Side-chain replacements in a nanobody against a Sulfuricella PqqD family protein

The site on this target posed a problem of mixed chemistry. Its strands carried aromatic rings among polar groups, while the neighbouring helices set leucines beside glutamine. A binder had to cover the greasy surface without leaving buried polar groups unpaired. The target was the HPr-rel-A system PqqD family protein from Sulfuricella, possibly a single domain of it, and the binder was a 112-residue nanobody.

Target sequence: MRLNQKWQVAAENELLYHSWGDEFVVYNGATGDTHLLGLAAAQVLLKLQQAPADTVSLAEWIAPLQQIEPDDEFVFFIEQILTDFDSLGIIEHTQL

Starting nanobody: EVQLVESGGGLVQAGGSLRLSCVASGITLEDEFMAWYRQPPGNERDWVATIWQEQINYADSVKGRFTVSRDNAKNTLYLQMNSLEPEDTATYYCWDLLIPIWGQGTLVTVSS

In silico complex, binder last:
């Protein structure tokens, strides 16, 4: 099925990470914004910096890192993270 | 087939020093978000330090006593532990934020 909506970090963003255990602060050099992220959100963002991915793929990659199953509830959780990043202009859909 | 192998643990008296190593294969540590964690006997795993590119952060309990470094040529992460206290007794693990593995760890025992 080719309806997948892959996400990527928006090309103009320059992200700097700072962490304290399970908490992360991300500074966006393009916008001047600072964001406080939990562990899962940081994992999503760093994974997207490596390569574009869709929601289900991200859930399947991240769930083992948190020692949980990538069930429908976790997929929805990942979707919420992606929605937040999209609204902040941090990520965008890939074309095609 | 990523592997992270911790070593360098042992028995040391309070006030002493140890250097832990984490040798990686299957990944390039320079490109990874890496951390040290420790698990005291009978307790949960605690975060110790994080390294991402040039940015290093420490837990308050170890700041000023522990130093993280990386040797990219040897693909090895180090944790230099100075002024060790009995509370530092734990099994120490290196960890990659994006890879779902934990190694066997290396045991550090600090006696008073």
């Amino acid at each position: 099925m080719r309806l997948n909506q892959k996400w990527q970090v928006a090309a103009e963003n320059e992200l700097l990470y700072h962490s304290w255990g399970d908490e992360f602060v991300v500074y966006n050099g393009a916008t001047g914004d600072t964001h406080l992220l939990g562990l899962a959100a940081a994992q999503v963002l760093l994974k997207l910096q490596q390569a574009p991915a869709d929601t289900v793929s991200l859930a399947e990659w991240i769930a083992p890192l948190q020692q949980i199953e990538p069930d429908d509830e976790f997929v929805f959780f990942i979707e919420q993270i992606l929605t937040d990043f999209d609204s902040l202009g941090i990520i965008e859909h890939t074309q095609l | 087939e990523v592997q992270l192998v911790e070593s360098g643990g042992g028995l040391v008296q309070a006030g002493g020093s140890l250097r832990l190593s984490c040798v990686a294969s299957g990944i390039t540590l320079e490109d990874e978000f890496m951390a040290w964690y420790r698990q005291p006997p009978g307790n949960e795993r605690d975060w110790v330090a994080t390294i991402w590119q040039e940015q290093i952060n420490y837990a308050d309990s170890v700041k000023g006593r522990f130093t993280v470094s990386r040797d990219n040529a040897k693909n090895t992460l180090y944790l230099q532990m100075n002024s060790l206290e009995p509370e530092d007794t734990a099994t120490y693990y290196c960890w990659d934020l994006l890879i779902p593995i934990w190694g066997q760890g290396t045991l550090v025992t600090v006696s008073s």

All structures and binding effects described here were computed, and none was measured. Numbering runs sequentially along each chain and follows no antibody scheme.

In the starting model, the binder's CDR1 and CDR2 loops and framework Trp47 met the target's stretch from Tyr17 to Phe24, and also reached its helical Leu46. CDR3 lay against target Phe24, Gln43, Leu46 and Leu65. Every replacement was made in the binder, and each mutant was compared with the template, meaning the best design up to that point.

Mutant 1. I99Y replaced a CDR3 isoleucine that only grazed target Leu65. The predicted affinity class was compromised, and the template was kept. The mutant could not be placed reliably on the target. Tyrosine may have been too bulky here, although so light an original contact explained little.

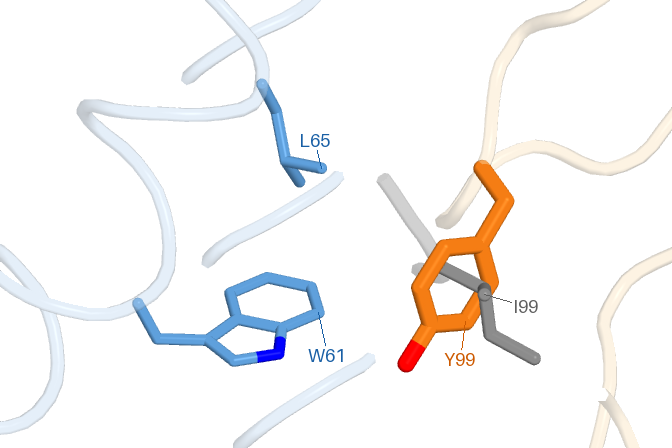
I99Y near target Trp61 and Leu65, with the old side chain gray, the new one orange and target residues blue. Dashes in these pictures mark polar contacts in a single prediction; the discussion ignores those that don't recur across predictions.

Mutant 2. P100D replaced the CDR3 proline that rested against target Leu65. Computed affinity decreased relative to the template, and no dependable binding arrangement emerged. Aspartate would have put a charge beside a hydrocarbon side chain and removed proline's restraint on the loop, either of which could have been costly.

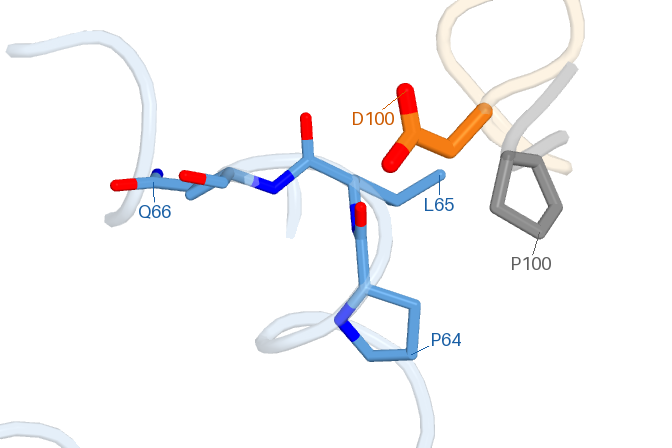
P100D laid onto the template's pose, near target Pro64, Leu65 and Gln66.

Mutant 3. W95F shrank a CDR3 tryptophan that brushed target Leu39. The mutation was predicted to compromise affinity, and the modelled complex was uncertain. The faint contact did not account for this; the larger ring may have helped support the loop itself.

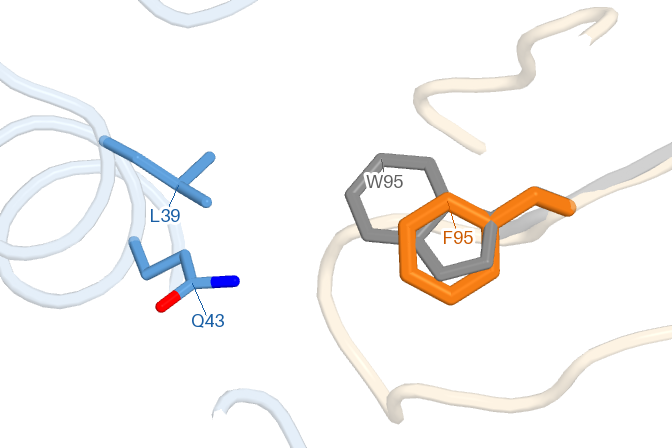
W95F laid onto the template's pose, near target Leu39 and Gln43.

Mutant 4. F33Q and L98G were made together. Phe33 in CDR1 had lain against target Tyr17, Ser19, Phe24 and Leu46, and Leu98 in CDR3 against Gln43 and Leu46. The pair fell into a lower predicted affinity class, with no trustworthy placement. Both replacements withdrew nonpolar surface from around target Leu46, a plausible cause, but their effects could not be separated.

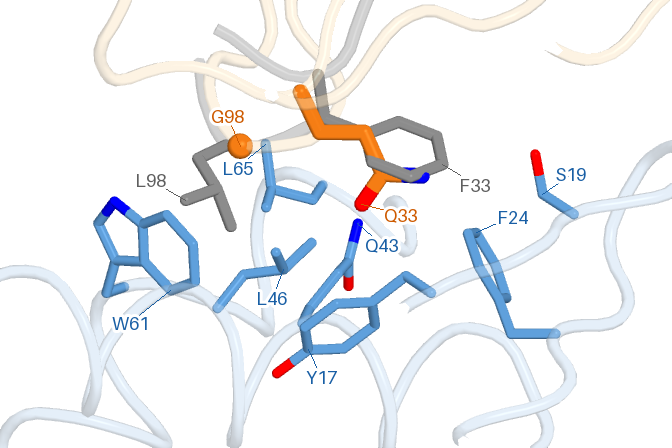
F33Q and L98G with target Tyr17, Ser19, Phe24, Gln43, Leu46, Trp61 and Leu65.

Mutant 5. N57Y replaced a CDR2 asparagine that touched target His18 and hydrogen-bonded to it. Modelled affinity dropped below the template's, and the binding geometry was left unresolved. Tyrosine can also form hydrogen bonds, but its hydroxyl sits much farther from the backbone and probably could not stand in for the short amide.

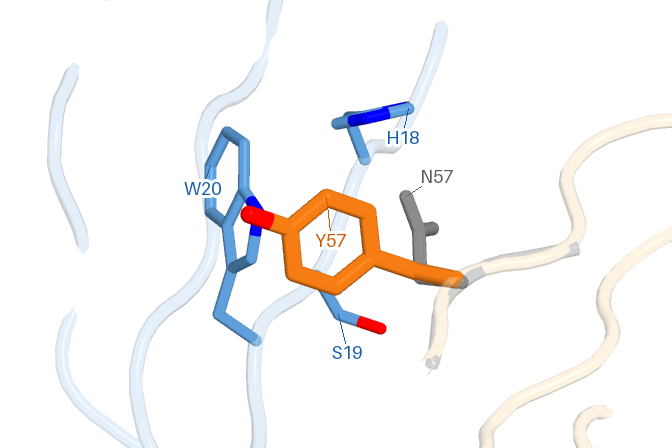
N57Y laid onto the template's pose, near target His18, Ser19 and Trp20.

Mutant 6. N57I exchanged the same partner of target His18 for a branched hydrocarbon. This mutation was also expected to weaken binding, and it gave no reliable complex. Isoleucine is close to asparagine in size but has no side-chain donor or acceptor. With the tyrosine result, this suggested that the position needed both compactness and polarity.

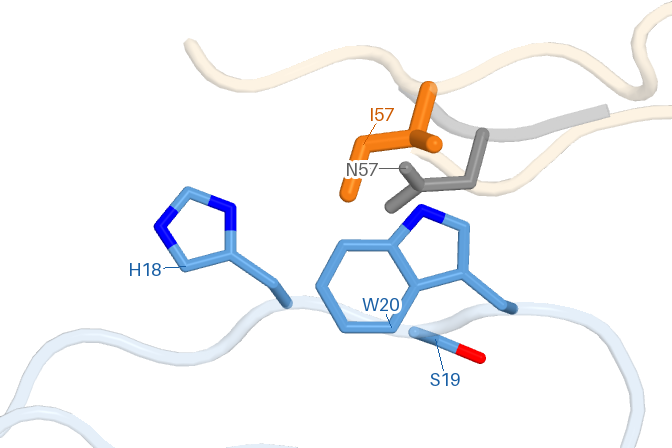
N57I with target His18, Ser19 and Trp20.

Mutant 7. L97I and I99L swapped isomers at two CDR3 positions. Leu97 had contacted target Phe24, Gln43 and Leu46, with a backbone hydrogen bond to Gln43, while Ile99 had skimmed Leu65. The predicted affinity class improved, and this mutant became the template. Ile97 kept those interactions and also reached target Leu39, whereas Leu99 remained marginal. Binder Gln55 moved its hydrogen bond from the backbone of target Tyr17 to His18. Fuller coverage of the nonpolar patch by Ile97 was a reasonable explanation, but neither replacement was tested alone.

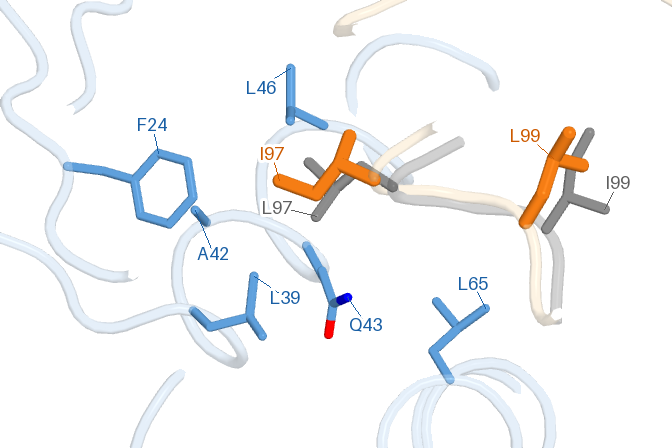
L97I and I99L with target Phe24, Leu39, Ala42, Gln43, Leu46 and Leu65.

Mutant 8. F33L replaced the CDR1 ring that had met target Tyr17, Ser19, Phe24 and Leu46. Computed affinity increased relative to the template, and the replacement was carried forward. Leu33 touched only Phe24 and Leu46. Elsewhere, binder Trp52 gained target Leu16 and Trp95 settled against Leu39, while Thr50 lost its hydrogen bond to target Ser19 and Asn57 parted from His18. A smaller residue that was still hydrophobic may have let the surrounding surface seat better, outweighing those losses.

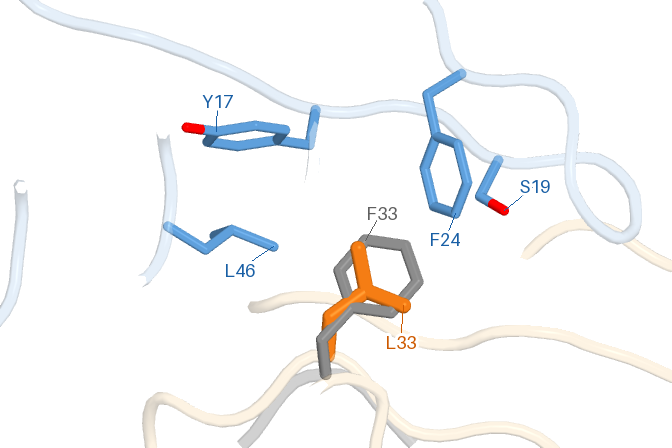
F33L with target Tyr17, Ser19, Phe24 and Leu46.

Mutant 9. L99P replaced the CDR3 leucine at the fringe of target Leu65. The mutation was predicted to compromise affinity severely, and no credible placement was found. So little contact was at stake that the backbone was the likelier cause. Proline removes an amide hydrogen and restricts rotation, which could have distorted the loop just before Pro100.

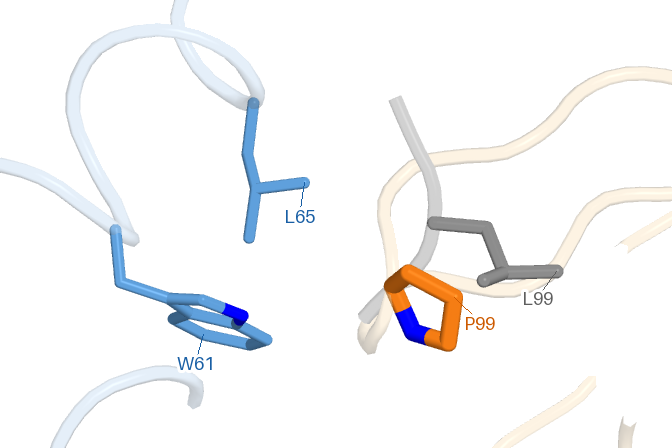
L99P laid onto the template's pose, near target Trp61 and Leu65.

Mutant 10. W52F and I97P were combined. Trp52 in CDR2 had lain along target Leu16 and Tyr17. Ile97 had covered Phe24, Leu39, Gln43 and Leu46 and made the backbone hydrogen bond to Gln43. The predicted affinity class was far lower, and the complex was poorly defined. Proline could have disturbed both that bond and the packing around it, though this mutant alone could not apportion the loss.

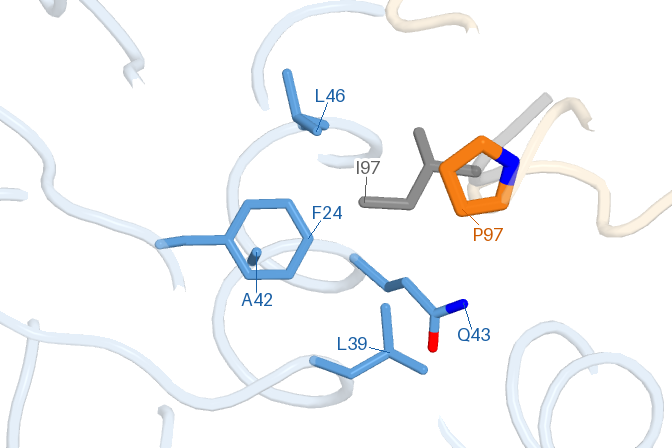
I97P laid onto the template's pose, near target Phe24, Leu39, Ala42, Gln43 and Leu46.

Mutant 11. L98I altered a CDR3 leucine that by now contacted target Trp61 as well as Gln43 and Leu46. Modelled affinity fell steeply relative to the template, and the binder had no well-supported position. Size and hydrophobicity were essentially unchanged, which pointed to shape. Isoleucine branches one carbon nearer the backbone, and that may have spoiled the fit against the helices.

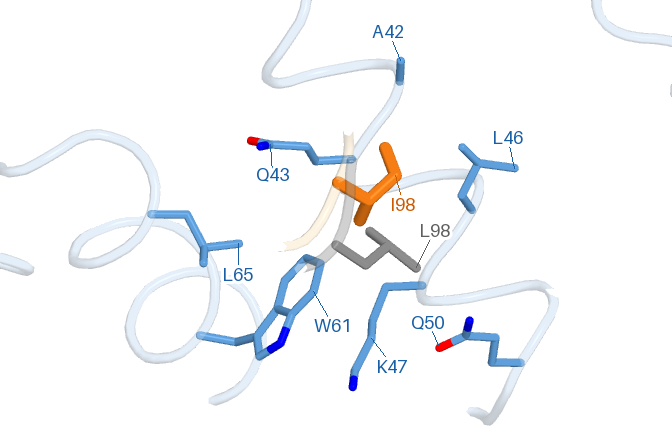
L98I with target Ala42, Gln43, Leu46, Lys47, Gln50, Trp61 and Leu65.

Mutant 12. N57D and L98F were introduced together. In this template, Asn57 hydrogen-bonded to the backbone of target Ser19 and to Trp20, against which it also rested. Leu98 met Gln43, Leu46 and Trp61. The mutations were expected to weaken binding greatly, and the arrangement of the complex was doubtful. Aspartate added charge and removed a hydrogen-bond donor, while phenylalanine put a broad ring in leucine's place. Either could have been responsible.

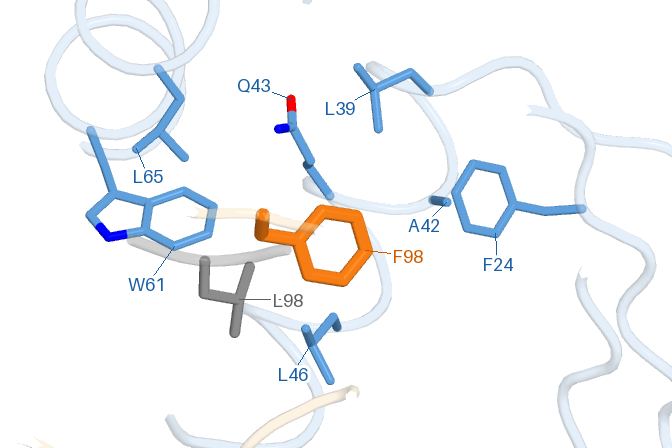
L98F with target Phe24, Leu39, Ala42, Gln43, Leu46, Trp61 and Leu65.

Mutant 13. W52F, this time alone, reduced the CDR2 ring beside target Leu16 and Tyr17. The predicted affinity class was compromised, and the template stayed. Phe52 retained Tyr17 and touched Leu46 but lost Leu16, so tryptophan's greater reach along the strand appeared useful. The decline was smaller than in mutant 10, suggesting that I97P had added harm of its own.

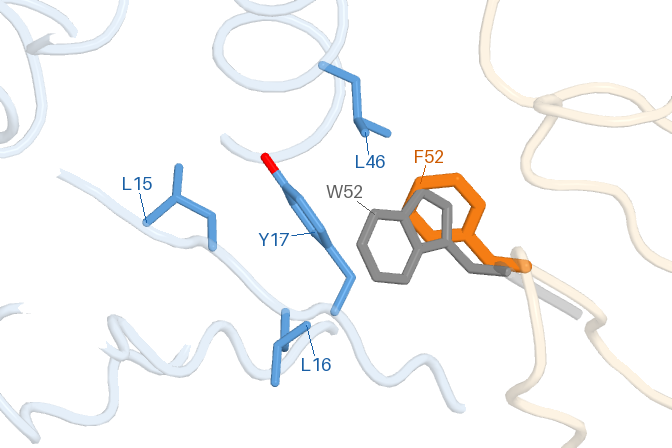
W52F with target Leu15, Leu16, Tyr17 and Leu46.

Mutant 14. L98V shortened the side chain that met target Gln43, Leu46 and Trp61. Computed affinity decreased sharply relative to the template, with no convincing bound arrangement. Valine shares isoleucine's early branch and has less reach than leucine, which reinforced the inference that hydrophobicity alone was insufficient here.

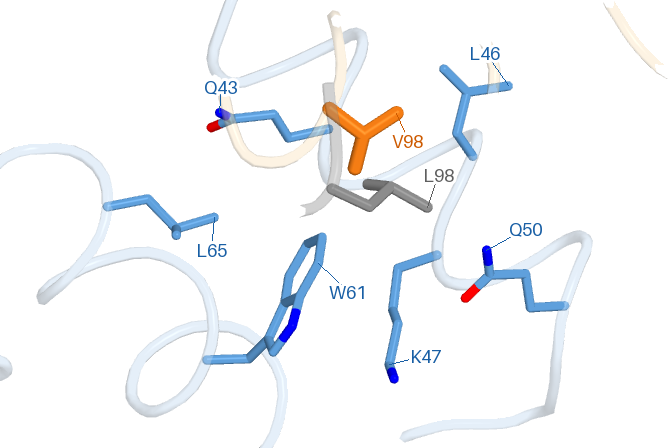
L98V with target Gln43, Leu46, Lys47, Gln50, Trp61 and Leu65.

Mutant 15. T50S removed a methyl group from a CDR2 threonine that still touched target Ser19 but no longer hydrogen-bonded to it. The mutation was predicted to boost affinity, and it entered the template. Ser50 kept the contact and restored the hydrogen bond, and binder Asn57 regained its bond to target His18. Without the methyl, the hydroxyl was probably freer to turn toward its partner.

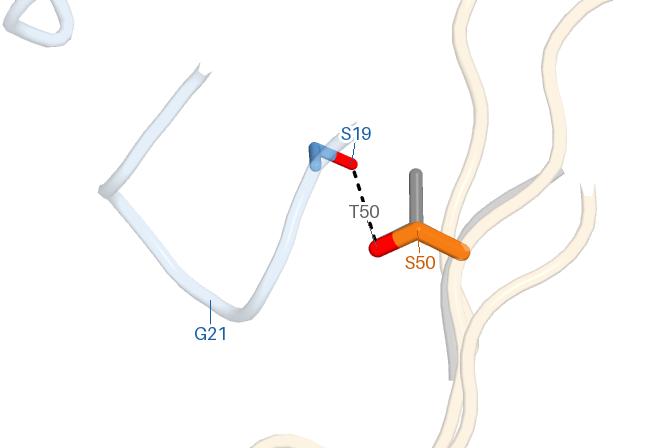
T50S with target Ser19 and Gly21.

Mutant 16. L33D replaced the CDR1 leucine lying against target Phe24 and Leu46. The predicted affinity class was heavily compromised, and the mutant could not be positioned with any certainty. Aspartate resembles leucine in outline, but its carboxylate would have had to shed water beside nonpolar groups that offered nothing in return.

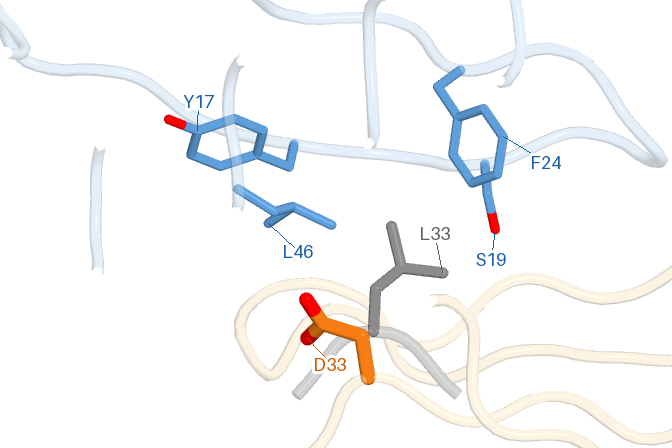
L33D with target Tyr17, Ser19, Phe24 and Leu46.

Mutant 17. L98W enlarged the CDR3 residue facing target Gln43, Leu46 and Trp61. Modelled affinity was far below the template's. Trp98 nevertheless kept those neighbours and added Leu65. Binder Trp52 gained target Leu46 and Trp95 gained Phe24, while Gln55 lost its hydrogen bond to His18. The contacts did not readily explain so large a decline, though the bulky ring may have shifted the binder into a poorer overall fit.

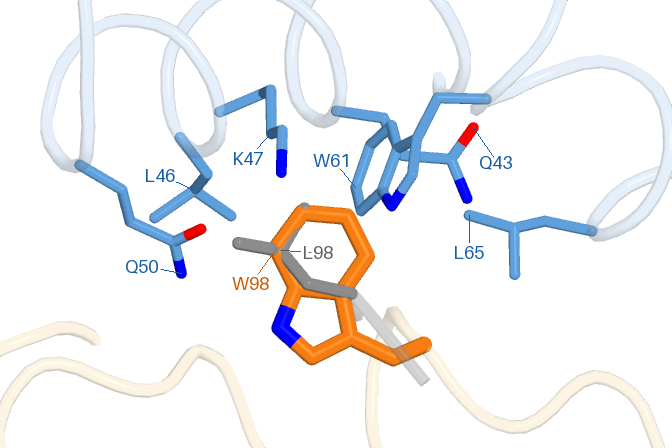
L98W with target Gln43, Leu46, Lys47, Gln50, Trp61 and Leu65.

Mutant 18. N57W was paired with L98I. Asn57 had hydrogen-bonded to target His18 and leaned on Trp20, and Leu98 had contacted Gln43, Leu46 and Trp61. The mutations were predicted to compromise affinity greatly, and no reliable complex resulted. L98I alone had already caused a large decline on an earlier template, so the effect of Trp57 remained unknown.

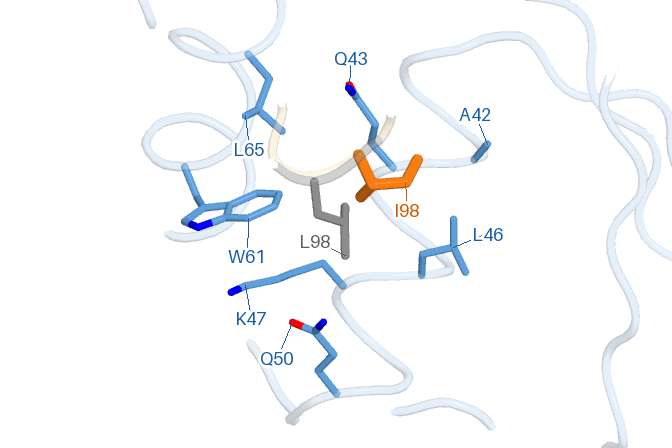
L98I laid onto the template's pose, near target Ala42, Gln43, Leu46, Lys47, Gln50, Trp61 and Leu65.

The best design overall was mutant 15, which carried F33L, T50S, L97I and I99L. Its predicted binding was far better than that of the starting nanobody, and its interface was modelled with confidence.

Final nanobody: EVQLVESGGGLVQAGGSLRLSCVASGITLEDELMAWYRQPPGNERDWVASIWQEQINYADSVKGRFTVSRDNAKNTLYLQMNSLEPEDTATYYCWDILLPIWGQGTLVTVSS

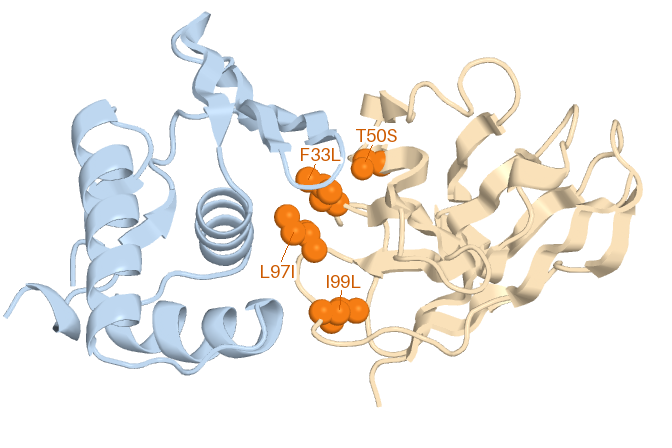
The whole final complex, with the target pale blue, the binder pale orange and side chains that differ from the start as orange spheres.

On the target's nonpolar patch, the predictions favored aliphatic side chains of particular shapes. Binder Leu33 covered target Phe24 and Leu46. Ile97, which arrived together with Leu99, spanned Phe24, Leu39, Gln43 and Leu46 while keeping a backbone hydrogen bond to Gln43. Position 98 favored leucine against Gln43, Leu46 and Trp61, since isoleucine, valine and tryptophan each fared far worse. Binder Trp95 and Pro100 were best retained against target Leu39 and Leu65, respectively.

Along the strand, the predictions favored compact polar groups, with binder Ser50 bonded to target Ser19, and Asn57 and Gln55 to His18. Large rings flanked them, Trp52 on target Leu16 and Tyr17 and the untested Trp47 on Trp20 and Gly21. The predictions argued against aspartate at binder positions 33 and 100, tyrosine or isoleucine at 57, phenylalanine at 52 or 95, tyrosine or proline at 99, and probably proline at 97. Added bulk was never favored, even when it brought extra contacts.